The target was a PqqD family protein from the Terrabacteria group.

Target sequence: MKIKKGFVLRDVAGRSVVVATGAAAKKFRGMIMLNDTGKEIWIRLQKGMDQEEIIRSMAEDYEVSEEKVTADVQSLIGQMQENGFLEE

Starting nanobody, numbered sequentially along the chain: QLQLVESGGGLVQPGGSLRLSCEASGFTFSTYAMYWYRQAPGKQRELVAFIYSDGSTIYADSVKGRFTISRDNAKNTVYLQMNSLRPEDTAIYYCAKLDVYIFYTISYWGKGTPVTVSS

Folding the sequences together gives this model.
């Protein structure tokens, strides 16, 4: 599972913002603002991690149950798929 | 496919009026907040007006009392009535959809409709 090319994460005035560049900008006229949890999931997606790897990594890093992390990760990934940000 | 199509721009004299329209498709229009922003050449984009799904509105100070944002959920359309236009209102006007999620917020916008206020 992989974020489409051309999406760049930037830190703007203390907020995490994703913008489309190049060819992606022609298909996506918009921007994404992420809270801290969203940023952490986004970073792991950019590294090429799959859903299971993301869940395990975040559960370990934040010392929370895999059940709670699973719900958060599934929610964000589902929204990104619905909005066309992920490669199949 | 999400689409936002702005229209109604043009050339108008100072003090004149224009009504911009934005027809939306590809999503459940009535449940989303919508807004207009504008961008003049070489300038940063500026929020103009915002309308929530319940019809409540917010305006930039620069347009309060002159511009009115409205929506018609039956027609999937957002409007911007612009009165008492000034040369500094010259810009490309973009209609935008705002999606708010637990972890992130997304904005989408159309191609824009140009407005020129000039004698």
């Amino acid at each position: 599972m992989k974020i489409k090319k051309g999406f760049v994460l930037r830190d703007v005035a203390g907020r995490s913002v994703v913008v489309a560049t190049g060819a992606a900008a022609k298909k996506f006229r918009g921007m994404i603002m992420l809270n801290d949890t969203g940023k952490e999931i986004w970073i792991r997606l950019q590294k090429g991690m799959d859903q299971e790897e993301i869940i395990r990594s975040m559960a370990e890093d934040y010392e929370v149950s895999e059940e709670k992390v699973t719900a958060d990760v599934q929610s964000l990934i589902g929204q990104m798929q619905e909005n066309g940000f992920l490669e199949e | 496919q999400l689409q936002l199509v702005e229209s109604g721009g043009g050339l108008v004299q100072p003090g004149g009026s224009l009504r911009l329209s934005c027809e939306a498709s590809g999503f459940t229009f009535s449940t989303y907040a919508m807004y207009w922003y504008r961008q003049a050449p070489g300038k940063q984009r500026e929020l103009v007006a915002f309308i929530y799904s319940d019809g409540s509105t917010i305006y930039a100070d620069s347009v309060k009392g002159r511009f009115t944002i409205s929506r018609d959920n039956a027609k999937n359309t957002v409007y911007l009535q612009m009165n008492s236009l000034r040369p500094e209102d010259t810009a490309i006007y973009y209609c935008a959809k705002l999606d708010v999620y637990i972890f992130y917020t997304i904005s989408y916008w159309g191609k824009g409709t140009p407005v020129t206020v000039s004698s």

All structures and binding effects below were predicted from computer models of the interface, and none was measured.

## Candidate 1: p.Phe103Val

Introducing p.Phe103Val into the binder's CDR3 was predicted to lower binding to the target. Phe103 had formed a backbone hydrogen bond with target Asn35 and rested against the helical residues Thr37, Gly38, Asp72, Ser75 and Leu76. Valine gave no reliable pose, so its contacts were unknown, but its short, branched side chain may have covered this patch poorly. The starting design remained the running best.

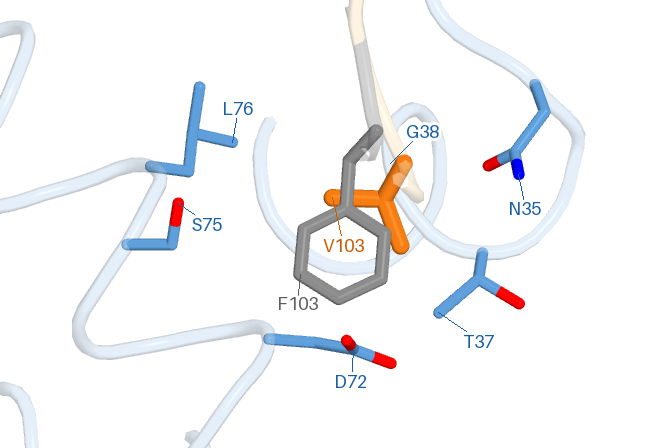
The p.Phe103Val site, with the old side chain in gray, the new one in orange and target residues, including Asn35, Thr37 and Asp72, in blue. Only one of the repeated predictions is pictured each time, with dashes for its possible hydrogen bonds; the text follows the consensus of the predictions, so the two can differ.

## Candidate 2: p.Tyr101Ser

In the modelling, the p.Tyr101Ser variant looked like a worse binder than the running best. Tyr101, also in CDR3, had leaned on the target's helical Gln79 and hydrogen-bonded to it. The variant could not be placed with confidence and was dropped. Serine kept a hydroxyl group but probably lacked the ring's reach and surface.

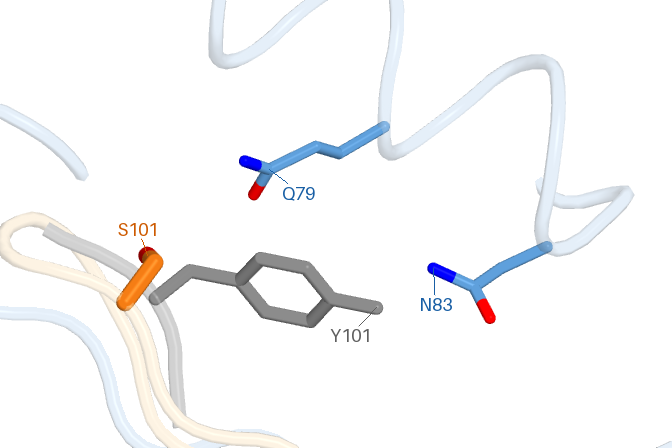
The p.Tyr101Ser change beside target Gln79 and Asn83.

## Candidate 3: p.Phe103Arg

The p.Phe103Arg variant was expected to associate with the target less readily than the running best. A flexible, positive side chain replaced the ring that had lain against the target's helices. Although target Asp72 offered an opposite charge nearby, no dependable pose emerged to support a salt bridge, and phenylalanine stayed.

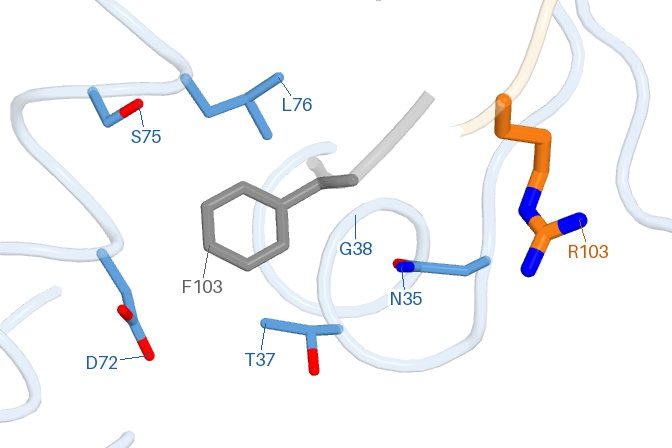
The p.Phe103Arg variant laid onto the earlier design's pose, near target Asn35, Thr37 and Asp72.

## Candidate 4: p.Ile106Arg

Introducing p.Ile106Arg weakened predicted binding. Ile106 of CDR3 had nestled against target Phe28 and Ile32, both hydrophobic. Burying a charge among such residues is usually costly, which could explain the result, although the variant's binding geometry remained uncertain. The change was discarded.

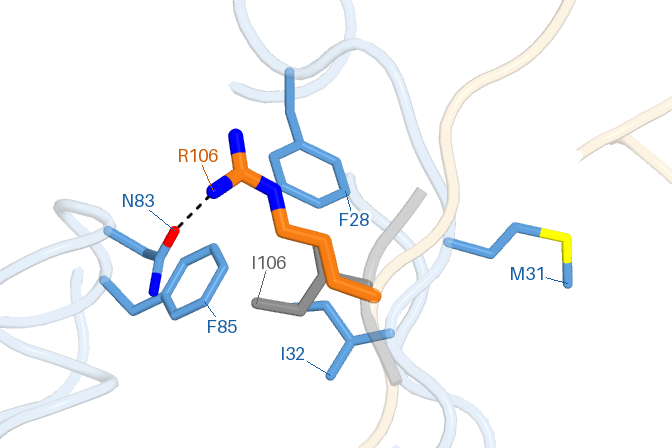
The p.Ile106Arg change among target Phe28, Ile32 and Phe85.

## Candidate 5: p.Ser107Ala

The p.Ser107Ala variant was modelled as neither a better nor a worse binder than the running best. This CDR3 position hydrogen-bonded to the target's strand at Met31, backbone to backbone, and alanine preserved that link. Binder Thr105 also gained a contact with target Met33. The serine hydroxyl thus seemed dispensable, but removing it brought no advantage, and the running best stood.

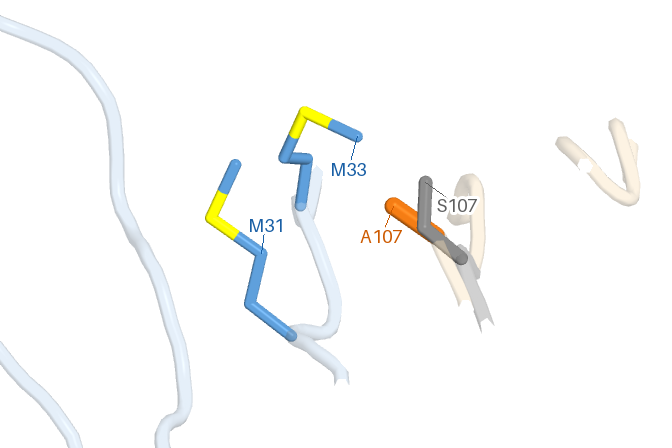
The p.Ser107Ala change next to target Met31 and Met33.

## Candidate 6: p.Phe103Asp

With p.Phe103Asp, the binder was predicted to associate about as readily as the running best. Aspartate kept the backbone bond to target Asn35, added a further hydrogen bond to it, and touched Asn35, Thr37 and Asp72. The ring's contacts with target Gly38, Ser75 and Leu76 disappeared, while binder Tyr104 left target Ile32 to touch and hydrogen-bond to Ser75.

The new polar bonds may have offset both the lost packing and the repulsion from the target's similarly charged Asp72. The change was not adopted.

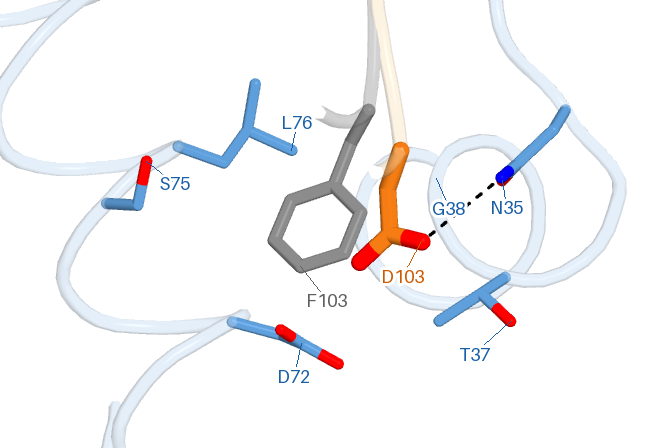
The p.Phe103Asp change with target Asn35, Thr37, Asp72 and Ser75.

## Candidate 7: p.Ile102Leu

Introducing p.Ile102Leu was computed to reduce binding. Ile102 in CDR3 had engaged the target only through a backbone hydrogen bond to Asn35, which leucine could in principle also make. Yet the variant had no trustworthy pose, and the contacts did not explain why. Isoleucine was retained.

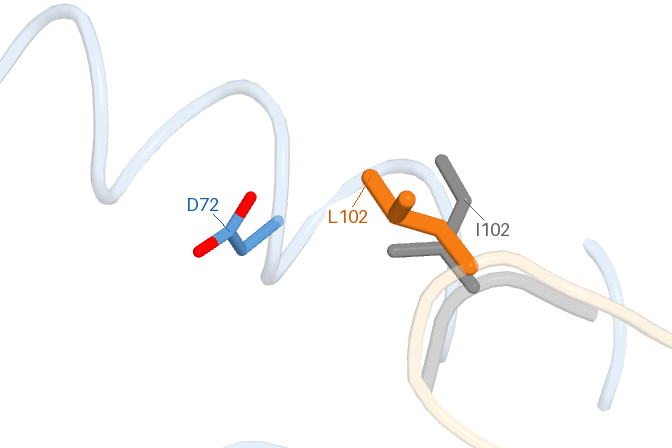
The p.Ile102Leu change near target Asp72.

## Candidate 8: p.Ile106Thr

The p.Ile106Thr variant came out of the prediction as a poorer binder than the running best. Threonine branches like isoleucine but is smaller and polar, so it probably made an inferior partner for target Phe28 and Ile32. Like arginine at this position, it yielded no convincing pose and was set aside.

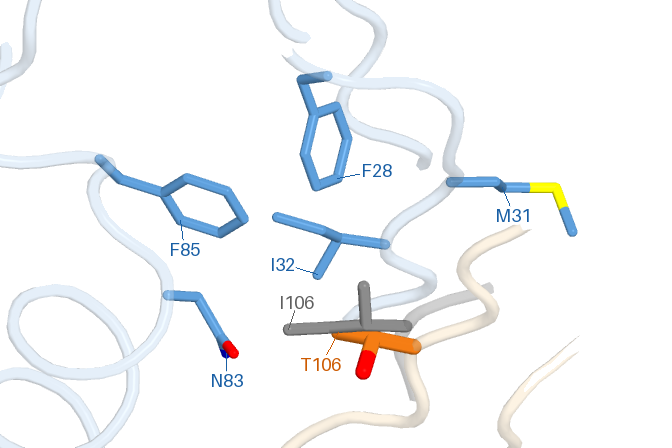
The p.Ile106Thr change facing target Phe28, Ile32 and Phe85.

## Candidate 9: p.Ser107Phe

The p.Ser107Phe variant was predicted to associate with the target more readily than the running best. Phenylalanine kept serine's backbone bond to target Met31 and added packing against Met31 and Met33. Methionine's flexible, sulfur-containing side chain suits aromatic rings, so covering this pair plausibly supplied what serine and alanine had not. The change was carried forward.

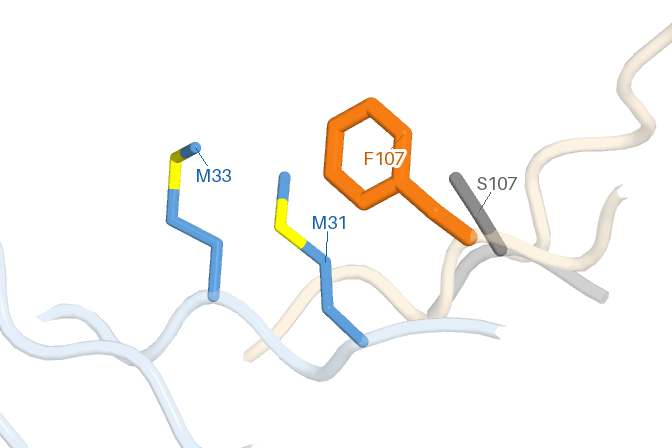
The p.Ser107Phe change alongside target Met31 and Met33.

## Candidate 10: p.Tyr108Met

Introducing p.Tyr108Met was expected to lower binding. Tyr108 of CDR3 had both lain against target Phe28 and hydrogen-bonded to target Asn83. Methionine offered neither a ring nor a hydroxyl and probably could not fill that double role, though no reliable pose was available to confirm it. Tyrosine stayed.

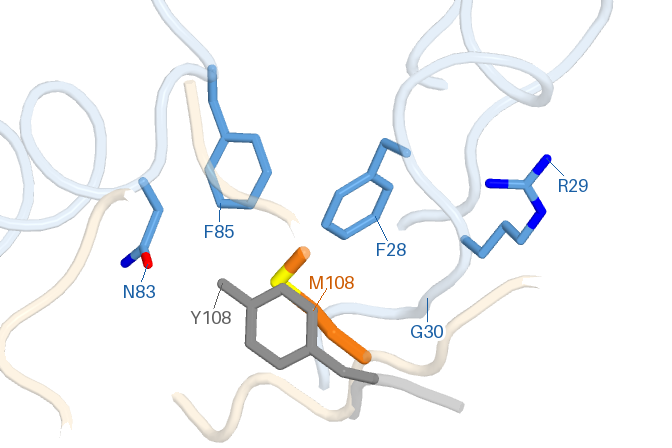
The p.Tyr108Met change near target Phe28, Arg29 and Asn83.

## Candidate 11: p.Tyr104Ile

In the prediction, the p.Tyr104Ile variant looked like a better binder than the running best. Tyr104 of CDR3 had touched Ile32 and Leu34 on the target's strand and Leu76 on its helix. Isoleucine held those contacts and also reached target Gln79. A compact aliphatic side chain may have fitted this largely oily groove better than a long ring with a polar tip. Ile104 joined Phe107 in the running best.

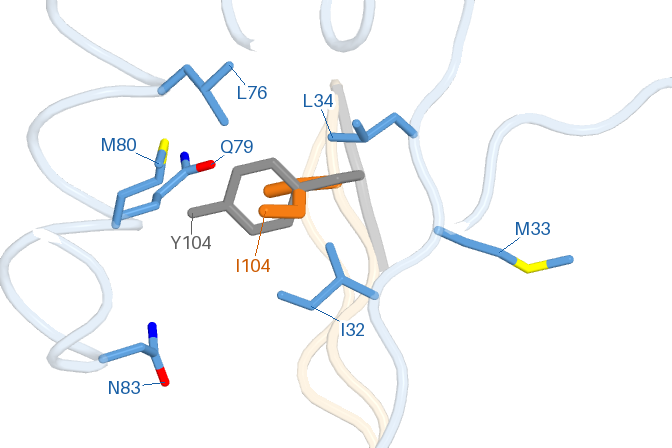
The p.Tyr104Ile change amid target Ile32, Leu34, Leu76 and Gln79.

## Candidate 12: p.Tyr101Thr

With p.Tyr101Thr, the binder was computed to associate less readily than the running best. Tyr101 by now simply rested on target Gln79. Threonine kept that contact and added a hydrogen bond, while the binder's framework residue Trp109 lost touch with target Met31. Together with the serine result, this suggested that a small hydroxyl-bearing residue could not stand in for the ring. The change was dropped.

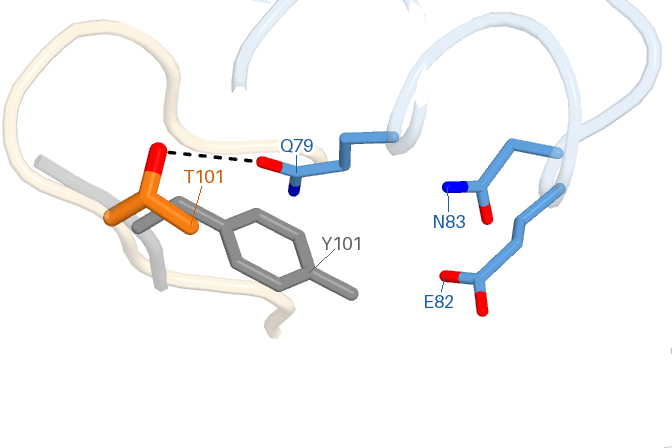
The p.Tyr101Thr change beside target Gln79, Glu82 and Asn83.

## Candidate 13: p.Ile106Phe

Introducing p.Ile106Phe left predicted binding essentially intact. In the running best, Ile106 touched target Phe28, Asn83 and Phe85. Phenylalanine gave up Phe28, kept the others and reached Ile32, Gln79 and Met80. The wider footprint brought no gain, suggesting that hydrophobic character mattered more here than extra size. Isoleucine remained.

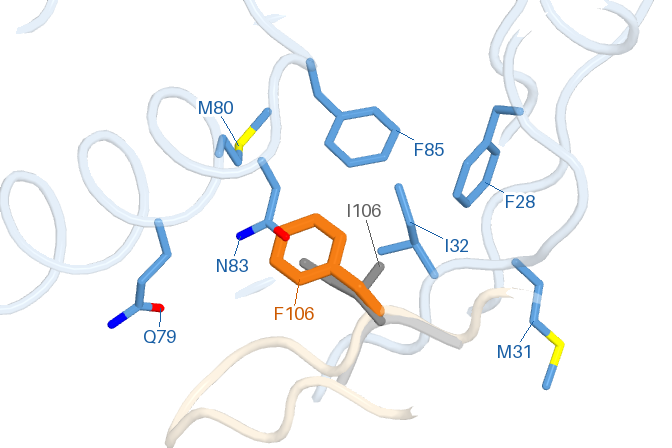
The p.Ile106Phe change among target Phe28, Ile32, Met80, Asn83 and Phe85.

## Candidate 14: p.Phe107Ile

As modelled, the p.Phe107Ile variant looked like neither a stronger nor a weaker binder than the running best. Isoleucine preserved the backbone bond to target Met31 but lost the ring's packing against Met31 and Met33, so the contacts did not explain the tie. A sizeable nonpolar group near the methionines may have been enough. Phenylalanine was kept.

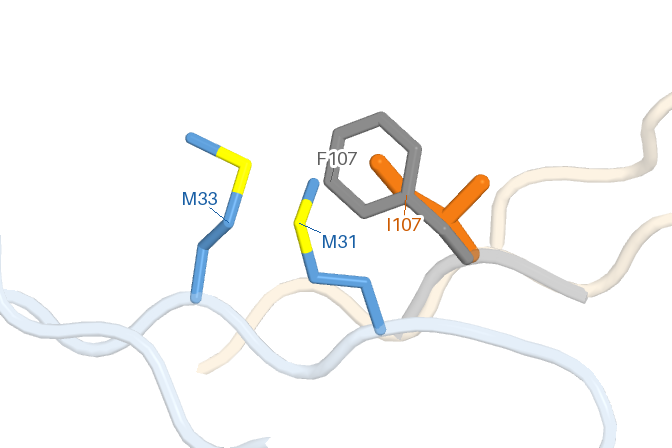
The p.Phe107Ile change next to target Met31 and Met33.

## Candidate 15: p.Phe103Gly

The p.Phe103Gly variant was predicted to engage the target less readily than the running best. Glycine maintained the backbone bond to target Asn35 but gave up the ring's contacts, which were now with Asn35, Thr37 and Asp72. Binder Ile102 also lost its backbone bond to Asn35, although binder Tyr101 gained a hydrogen bond to target Gln79. Lost packing and a floppier loop were both plausible causes, and the change was rejected.

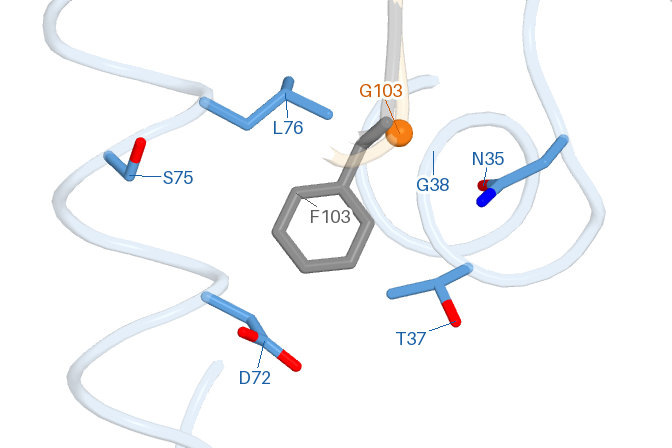
The p.Phe103Gly change near target Asn35, Thr37 and Asp72.

## Candidate 16: p.Phe103His

Introducing p.Phe103His was predicted to raise binding to the target. Histidine retained the backbone bond to target Asn35 and the packing against Asn35, Thr37 and Asp72, and it added hydrogen bonds to Asn35 and Asp72. Its nitrogen-containing ring seemed to suit this polar patch by combining a flat surface like phenylalanine's with the hydrogen bonding seen for aspartate. His103 entered the running best.

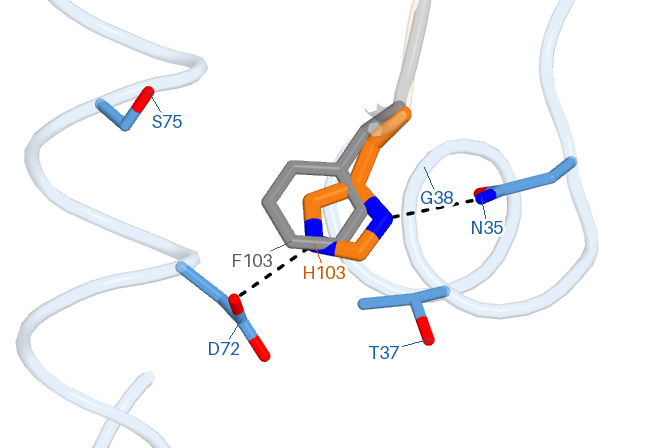
The p.Phe103His change with target Asn35, Thr37 and Asp72.

## Candidate 17: p.Phe107Ser

The p.Phe107Ser variant, which restored the starting residue, looked like a worse binder than the running best in the prediction. The backbone bond to target Met31 survived, but the packing against Met31 and Met33 vanished. Isoleucine had lost the same contacts without penalty, so serine's small size and polarity were the likelier problem. Phe107 stayed.

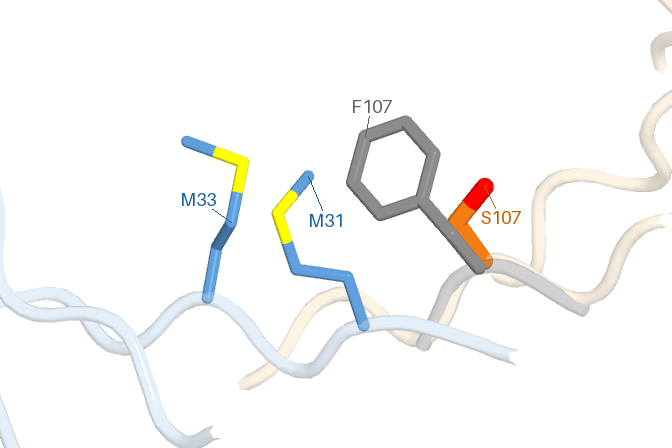
The p.Phe107Ser change beside target Met31 and Met33.

## Candidate 18: p.His103Tyr

With p.His103Tyr, the binder was expected to associate less readily than the running best. Tyrosine still touched target Asn35, Thr37 and Asp72, and it kept both the backbone bond to Asn35 and a hydrogen bond to Asp72. It lacked histidine's additional bond to Asn35, perhaps because its lone, distant hydroxyl could not serve both partners. Histidine was retained.

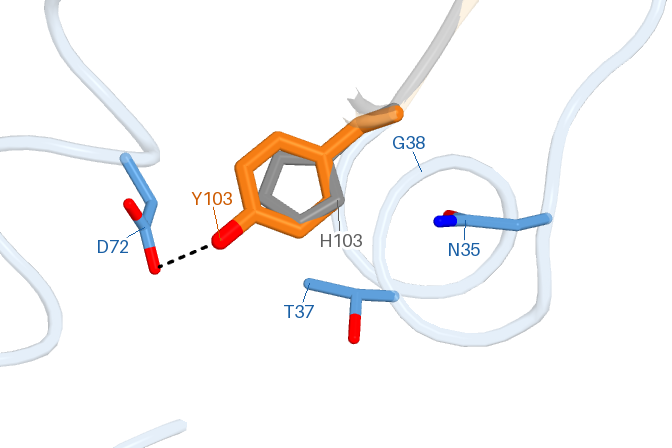
The p.His103Tyr change facing target Asn35, Thr37, Gly38 and Asp72.

## Candidate 19: p.Phe107Tyr

Introducing p.Phe107Tyr was computed to leave binding about the same. Tyrosine reproduced phenylalanine's backbone bond to target Met31 and its contacts with Met31 and Met33. The added hydroxyl found no partner on the target and apparently neither helped nor hindered. The running best was unchanged.

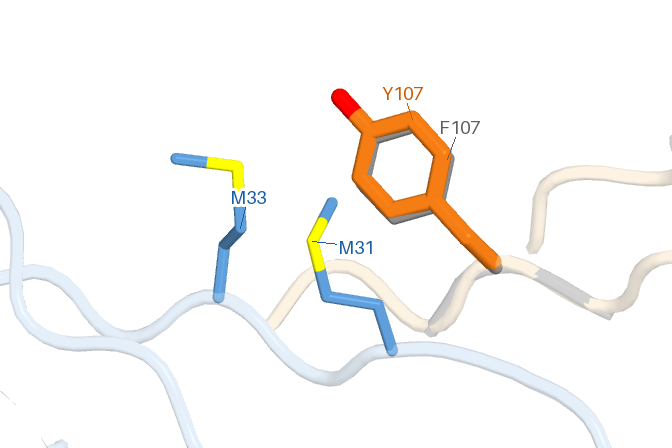
The p.Phe107Tyr change alongside target Met31 and Met33.

## The overall best

The best design carried p.Phe103His, p.Tyr104Ile and p.Ser107Phe, all in CDR3. It was predicted to bind far better than the starting nanobody, and its interface was modelled with confidence.

Final sequence: QLQLVESGGGLVQPGGSLRLSCEASGFTFSTYAMYWYRQAPGKQRELVAFIYSDGSTIYADSVKGRFTISRDNAKNTVYLQMNSLRPEDTAIYYCAKLDVYIHITIFYWGKGTPVTVSS

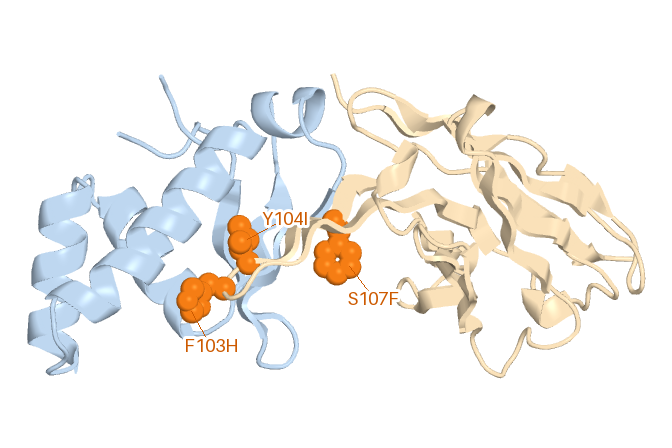
The whole final complex, with the target in pale blue, the binder in pale orange and the side chains that differ from the start as orange spheres.

## What the predictions favored

The predictions favored a binder running along the target's strand, with the backbones of binder positions 103, 105, 107 and 109 bonded to those of target Asn35, Met33, Met31 and Arg29, respectively. On that frame, histidine did best at 103, bridging the target's polar Asn35 and Asp72. Isoleucine at 104 suited the groove formed by target Ile32, Leu34 and Leu76. Position 106 called for a hydrophobic residue such as isoleucine or phenylalanine, and 107 for a bulky, mostly nonpolar one beside the target's methionines, with phenylalanine, tyrosine and isoleucine faring alike.

The predictions also favored keeping binder Tyr101 against target Gln79, and binder Tyr108 against target Phe28 and Asn83. They weighed against small polar residues at 101 and 107, arginine or threonine at 106, methionine at 108, and glycine, valine or arginine at 103, where tyrosine also fell short of histidine. Even leucine in place of binder Ile102 was disfavored, so chemical similarity alone did not make a change safe.